How does a small helical protein hold a surface that is both greasy and positively charged? This site on the putative NAD(P)H nitroreductase MhqN sets aromatic and aliphatic side chains among lysines and arginines, so a binder has to cover the former while accommodating the latter. All structures here are models, and whether a mutation strengthens, weakens or preserves binding is decided by computation, not measurement.

Target sequence: MIETPEQQQSKSVEPTPRTNEVSKAEQYAALVHSRRSVRKYDADTTFDHDAVQRALELAVLSPNSSNMQLWQFHRVINSDKRQQLAKLCMGQNAAKTARELIVITTTPYKWKQRTKMNAAQVRQAFEGREDATSKRALKYYEKLIPFLYRNDRFGIFGIARKVIVAYLGRNKPMVREVSKADLRVCLHKSTSLAAMTFMTAMRAEGYDTCPMEGFDSKRVKHLLSLNSQDEITMIIGCGPRAQDGIYAERHRVDNAETIITYA

Starting design, an 87-residue minibinder: GLDDEDVDELRDAARAMYDFLDDLYDDARDDDDDDDNPFNFNFDDVEDLRAAFRDFLDAIEDAGGNGEAIVDAVRDFLVDLLRLILR

Predicted complex (target, then binder):
Amino acid sequence: MIETPEQQQSKSVEPTPRTNEVSKAEQYAALVHSRRSVRKYDADTTFDHDAVQRALELAVLSPNSSNMQLWQFHRVINSDKRQQLAKLCMGQNAAKTARELIVITTTPYKWKQRTKMNAAQVRQAFEGREDATSKRALKYYEKLIPFLYRNDRFGIFGIARKVIVAYLGRNKPMVREVSKADLRVCLHKSTSLAAMTFMTAMRAEGYDTCPMEGFDSKRVKHLLSLNSQDEITMIIGCGPRAQDGIYAERHRVDNAETIITYA
Amino acid sequence: GLDDEDVDELRDAARAMYDFLDDLYDDARDDDDDDDNPFNFNFDDVEDLRAAFRDFLDAIEDAGGNGEAIVDAVRDFLVDLLRLILR
């Protein structure tokens, strides 16, 4: 039987290059093992600011609640603003020596725009369908999301939602985290997924990061002229690692304390 | 103090909640619609909630811009919801 050109091409692509290659799982594990919260960055190493943009472009692809994308990533590159922001981060070396500071915020006030965008995408994706599945997909954005996202400044409707799910939940499983405060937590979960993607992407670029929660959020919002409804999830310092930028070896509790299996 | 934006927020939220409960009402009325629907709840339970929200919307509309009447409507609404739980 004579091999076709396509069979010959397939054989030439086969495993010889891959026998010495690191698998994707191993490459990811290496990134996770090498990523540390680096608390001091080198001032003299050339820093590729385009790497930050590339990493943020990956971060915005992160999974997020209902695809609402209620987040912003504020790049603070300007030296004067970085110095002011570092003071507001309590003078931490991770902030003072960072080559960029990334302020990650929630943007809850944009929920109506995002609901319309997502509903339009559902309509396009299910164009011509009128079955139960397509109707429920539209109801998700046109009915459920407004039910979950509409609030007053006093939190009255968050309390009302808690009562509704408690009453309906007598007979069926219900999501219970439906208050105004629960929505805030939900948005910070979404931004935290993006933050972790950003930090891993920066490690893959050969740089390091440090997430910080020790900052004066009121003054940071004033410095950057943020919307009054914005909330800051974290501030991430990034740059090339200084030789003394890692203070201690990594440690973790026993895996049995944090990984619980129901086989 | 409630201002015009606060009243609009309350009305918009109440409308959205009513619209959602109205959809649940339609689903519960149509018992054989789809067994995969996670929102197919008991008809009487949904109607109890839907009625409370309708009464609230009516009270907000009747109050117009009167801040005291709106606070009373909110109080009555929360009391009505709590009574449903305590039954």

Each round mutates the parent sequence, meaning the best design so far, and is compared with it. Mutations are always in the binder.

## Round 1: P38M and F77Y

The binder's loop residue Pro38 has no stable partner, while Phe77 in helix 3 rests against target Ala160. The variant ranks about level with the parent sequence and is not kept. Met38 reaches target Ile2, and Tyr77 retains Ala160, suggesting that this spot tolerates either aromatic ring.

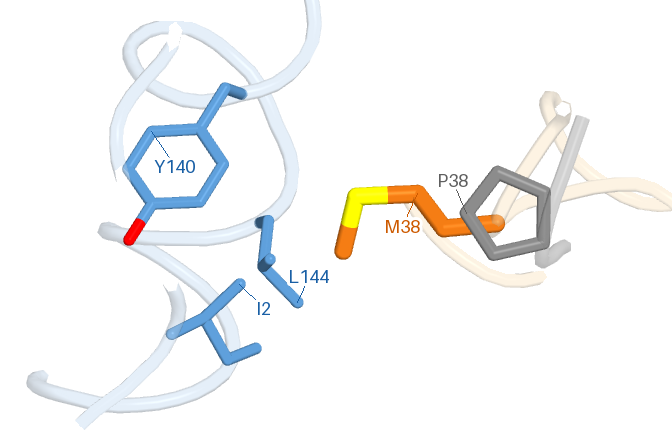
P38M with target Ile2, Tyr140 and Leu144; close-ups show the old side chain in gray, the new in orange and target residues in blue. Each close-up shows one of several predicted models, with close polar atoms joined by dashes; the text goes by what most predictions agree on, which may be fewer bonds.

## Round 2: D34W

Asp34, in a binder loop, forms a salt bridge with target Arg136. Replacing it leaves the ranking essentially unchanged, and the parent sequence stays. Trp34 finds no lasting contact, but binder Asp36 picks up Arg136, which may compensate.

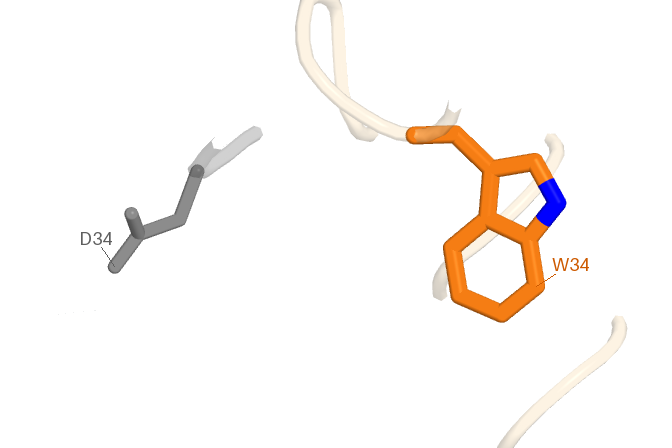
D34W, with the old binder overlaid on the new pose and no target residue near enough to draw.

## Round 3: L49I

Leu49 in helix 2 lies against target Ile164, Tyr167 and Leu168. The mutant ranks better and becomes the parent sequence. Ile49 has the same partners, while binder Asp45 gains a hydrogen bond to Tyr167 and binder Asp23 forms a salt bridge with target Lys143. The β-branched side chain may fit this hydrophobic patch more closely.

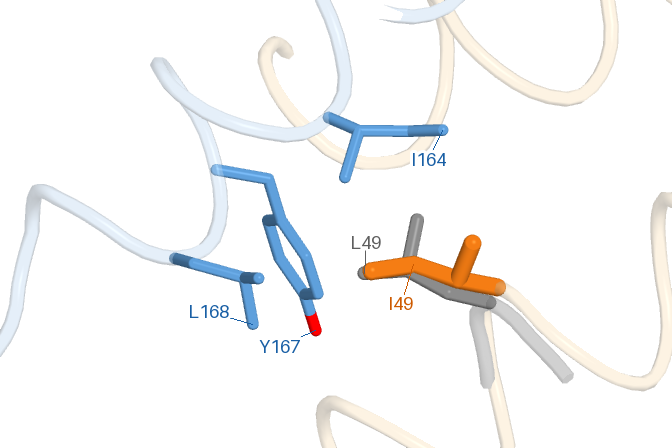
L49I with target Ile164, Tyr167 and Leu168.

## Round 4: G1D and N40D

The binder's N-terminal Gly1 only grazes target Arg153, and loop residue Asn40 makes a backbone hydrogen bond to target Lys172. The pair ranks worse and is dropped. Both aspartates keep those contacts, but neither forms a salt bridge, and binder Phe77 loses touch with target Phe157. Merely placing acids near basic residues appears insufficient.

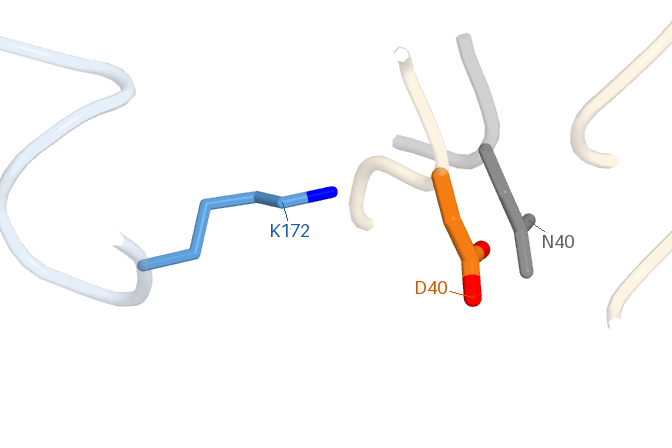
N40D with target Lys172.

## Round 5: A13G and A16D

In helix 1, Ala13 touches target Arg150 and Phe157, and Ala16 also meets Arg150. This variant ranks far better, so both mutations carry forward. Asp16 forms a salt bridge with Arg150 and contacts target Pro146, while Gly13 only brushes its former partners. The charge pair is a plausible cause, perhaps with glycine making room for the arginine, but neither mutation is tested alone.

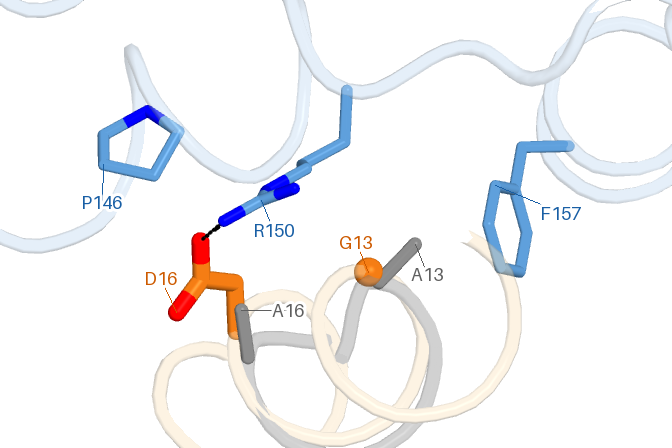
A16D and A13G with target Pro146, Arg150 and Phe157.

## Round 6: G65N

Gly65 sits in a binder loop with no consistent target contact. The substitution ranks worse, leaving the parent sequence in place. Asn65 has no partner either, yet the Asp45 hydrogen bond to target Tyr167 and the Ala14 contact with target Phe157 disappear. The loop may need glycine's flexibility to position the helices.

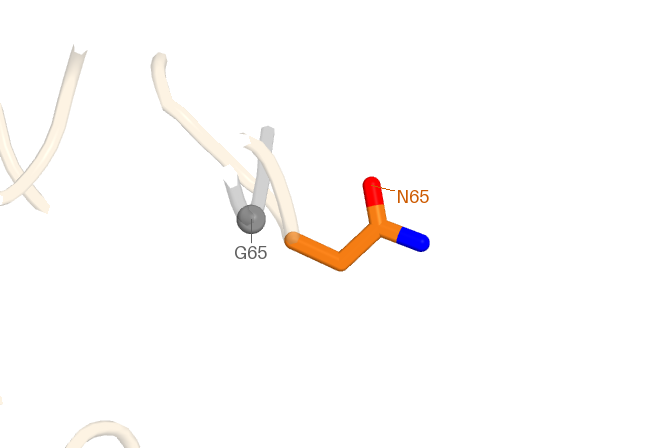
G65N, with no target residue near enough to draw.

## Round 7: L2M and F43K

Leu2, in the binder's opening loop, leans on target Phe154; Phe43 in helix 2 has no regular partner. Together the mutations rank better and enter the parent sequence. Met2 keeps Phe154, Lys43 stays off the interface, and binder Ile85 adds target Ala166, although the Asp34 salt bridge goes. Flexible methionine may suit the ring, or lysine may suit the binder's acidic surface; the contacts do not settle it.

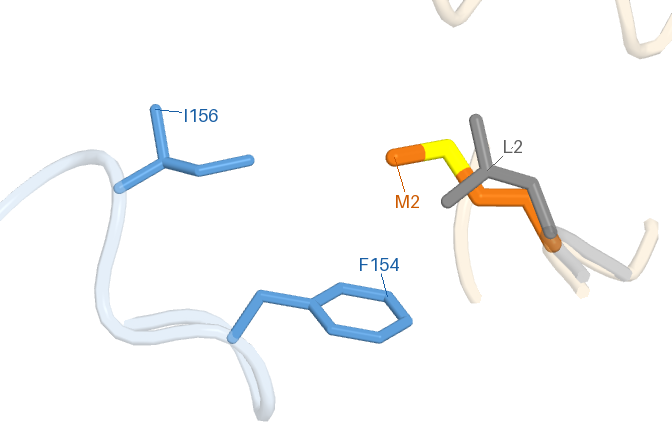
L2M with target Phe154 and Ile156.

## Round 8: F77G and L81Y

Phe77 and Leu81 in helix 3 both cover target Ala160, and Leu81 also touches Val163. The result ranks far worse and is discarded. Gly77 has no steady contact and Tyr81 keeps only Val163, so both let go of Ala160. Losing the ring probably leaves a cavity and loosens the helix, though tyrosine's bulk could contribute.

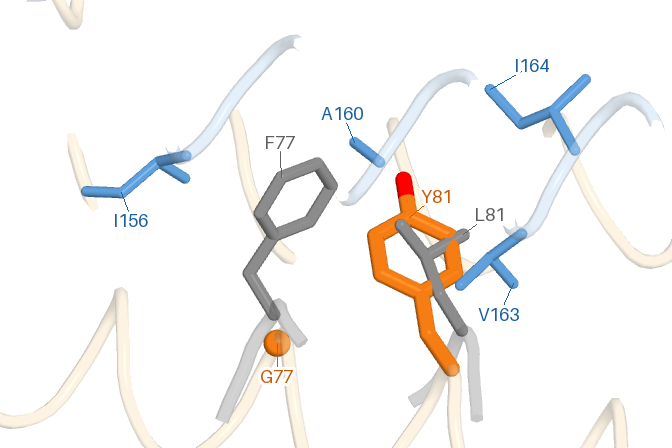
L81Y and F77G with target Ile156, Ala160, Val163 and Ile164.

## Round 9: D45A and F77T

Asp45 in helix 2 hydrogen-bonds to target Tyr167 and pairs with Arg170, while Phe77 covers Ala160. Against the parent sequence this ranks worse, and it is set aside. Ala45 still touches Tyr167 but can make neither polar interaction, and Thr77 loses Ala160. Either loss could matter, and new backbone hydrogen bonds from binder Ile85 and Arg87 to Arg170 apparently do not compensate.

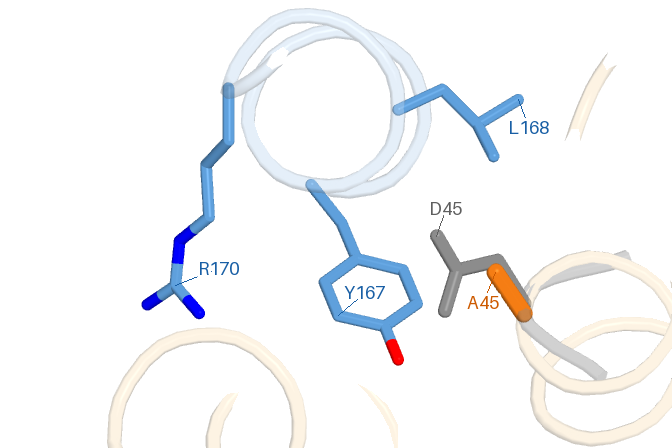
D45A with target Tyr167, Leu168 and Arg170.

## Round 10: L10I and I85Y

Leu10 in helix 1 contacts target Asp152 and Phe157; Ile85 in helix 3 spans Val163, Ala166 and Tyr167. The double mutant ranks worse and is not retained. Ile10 only skims target Ile156 and Phe157, and Tyr85 gives up Val163. Both remain largely hydrophobic, so poorer shape matching at one or both sites seems likely.

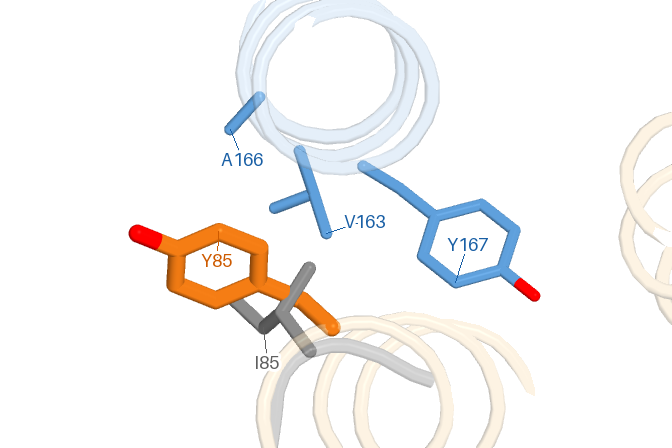
I85Y with target Val163, Ala166 and Tyr167.

## Round 11: F77L and L84Q

Along helix 3, Phe77 meets target Ala160 and Leu84 lies against Tyr167. The parent sequence stands, as this combination ranks worse. Leu77 fails to hold Ala160, while Gln84 still touches Tyr167 but offers it a more polar surface. Aromatic reach at position 77 looks useful, although every replacement there comes with a second mutation.

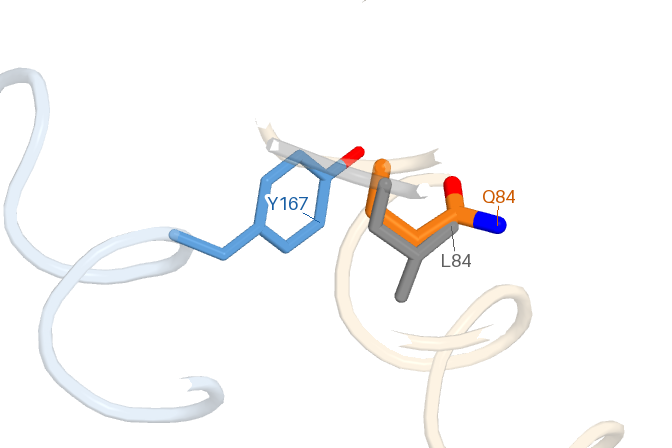
L84Q with target Tyr167.

## Round 12: M17T and D34H

Met17 in helix 1 extends to target Phe147, Phe157 and Arg161, whereas loop residue Asp34 now lacks a stable partner. These changes rank worse and are left behind. Thr17 keeps only Phe147, and His34 finds no steady contact. Since position 34 tolerated tryptophan earlier, the shortened side chain at 17 is the likelier cause.

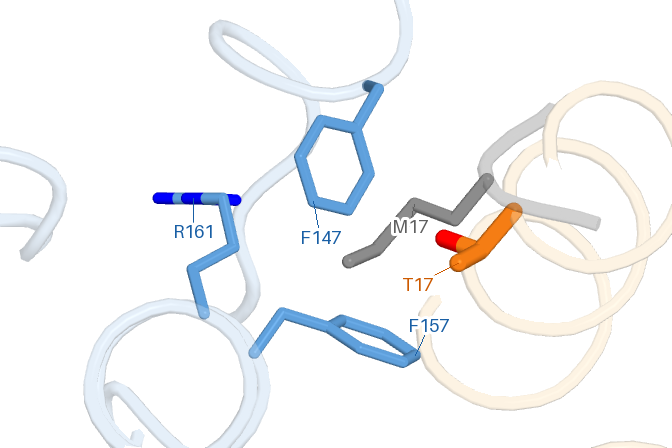
M17T with target Phe147, Phe157 and Arg161.

## Round 13: M17T and L21F

Met17 again starts against target Phe147, Phe157 and Arg161, and Leu21, a helical turn away, just brushes Phe147. The ranking is about the same, so the parent sequence is unchanged. Thr17 again retains only Phe147, but Phe21 now settles against that ring too. The added aromatic surface may offset what threonine gives up.

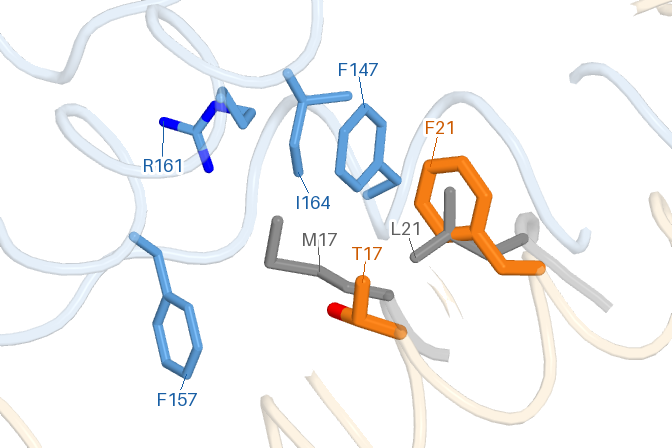
M17T and L21F with target Phe147, Phe157, Arg161 and Ile164.

## Round 14: M17S and F20W

Met17 has the same partners, and Phe20, also in helix 1, covers target Lys143, Leu144 and Phe147. This variant ranks worse and is not adopted. Ser17 holds only Phe147, while Trp20 repeats phenylalanine's contacts. Extra bulk at position 20 seemingly cannot make up for a short residue at 17.

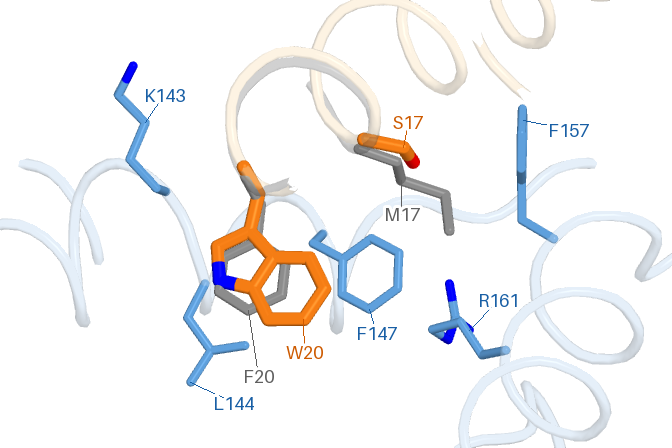
F20W and M17S with target Lys143, Leu144, Phe147, Phe157 and Arg161.

## What the target wants

The best design, from round 7, carries L2M, A13G, A16D, F43K and L49I. It ranks far better than the start, and its interface is predicted with confidence.

Final sequence: GMDDEDVDELRDGARDMYDFLDDLYDDARDDDDDDDNPFNFNKDDVEDIRAAFRDFLDAIEDAGGNGEAIVDAVRDFLVDLLRLILR

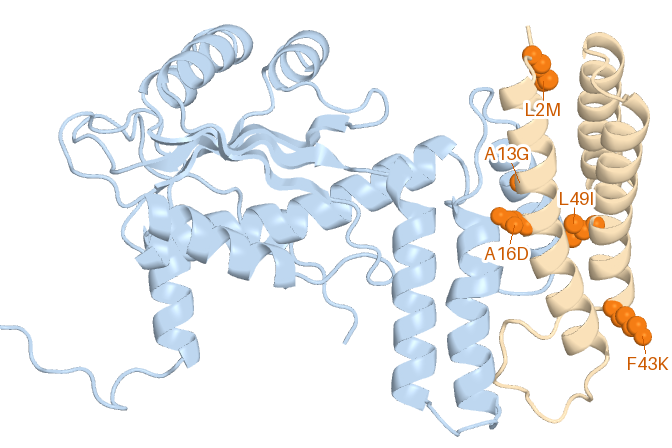
The whole final complex, with the target pale blue, the binder pale orange and side chains that differ from the start as orange spheres.

The predictions favor a well-fitted hydrophobic face. On the binder, that means leucine at 10 and methionine at 17 against target Phe157, phenylalanine at 20 against Phe147, and isoleucine at 49 against Ile164, Tyr167 and Leu168. Helix 3 is best served by an aromatic ring at 77 over target Ala160, with aliphatic residues at 81, 84 and 85 along Val163 and Tyr167.

Around this face, the models favor acids that actually reach a partner: binder Asp16, alongside Gly13, for target Arg150, and binder Asp45 for target Tyr167 and Arg170. They disfavor removing the ring at 77, shortening residue 17 without compensating packing, adding unpaired acids, and replacing Gly65 with asparagine. Most of these preferences come from paired mutations, so individual contributions remain uncertain.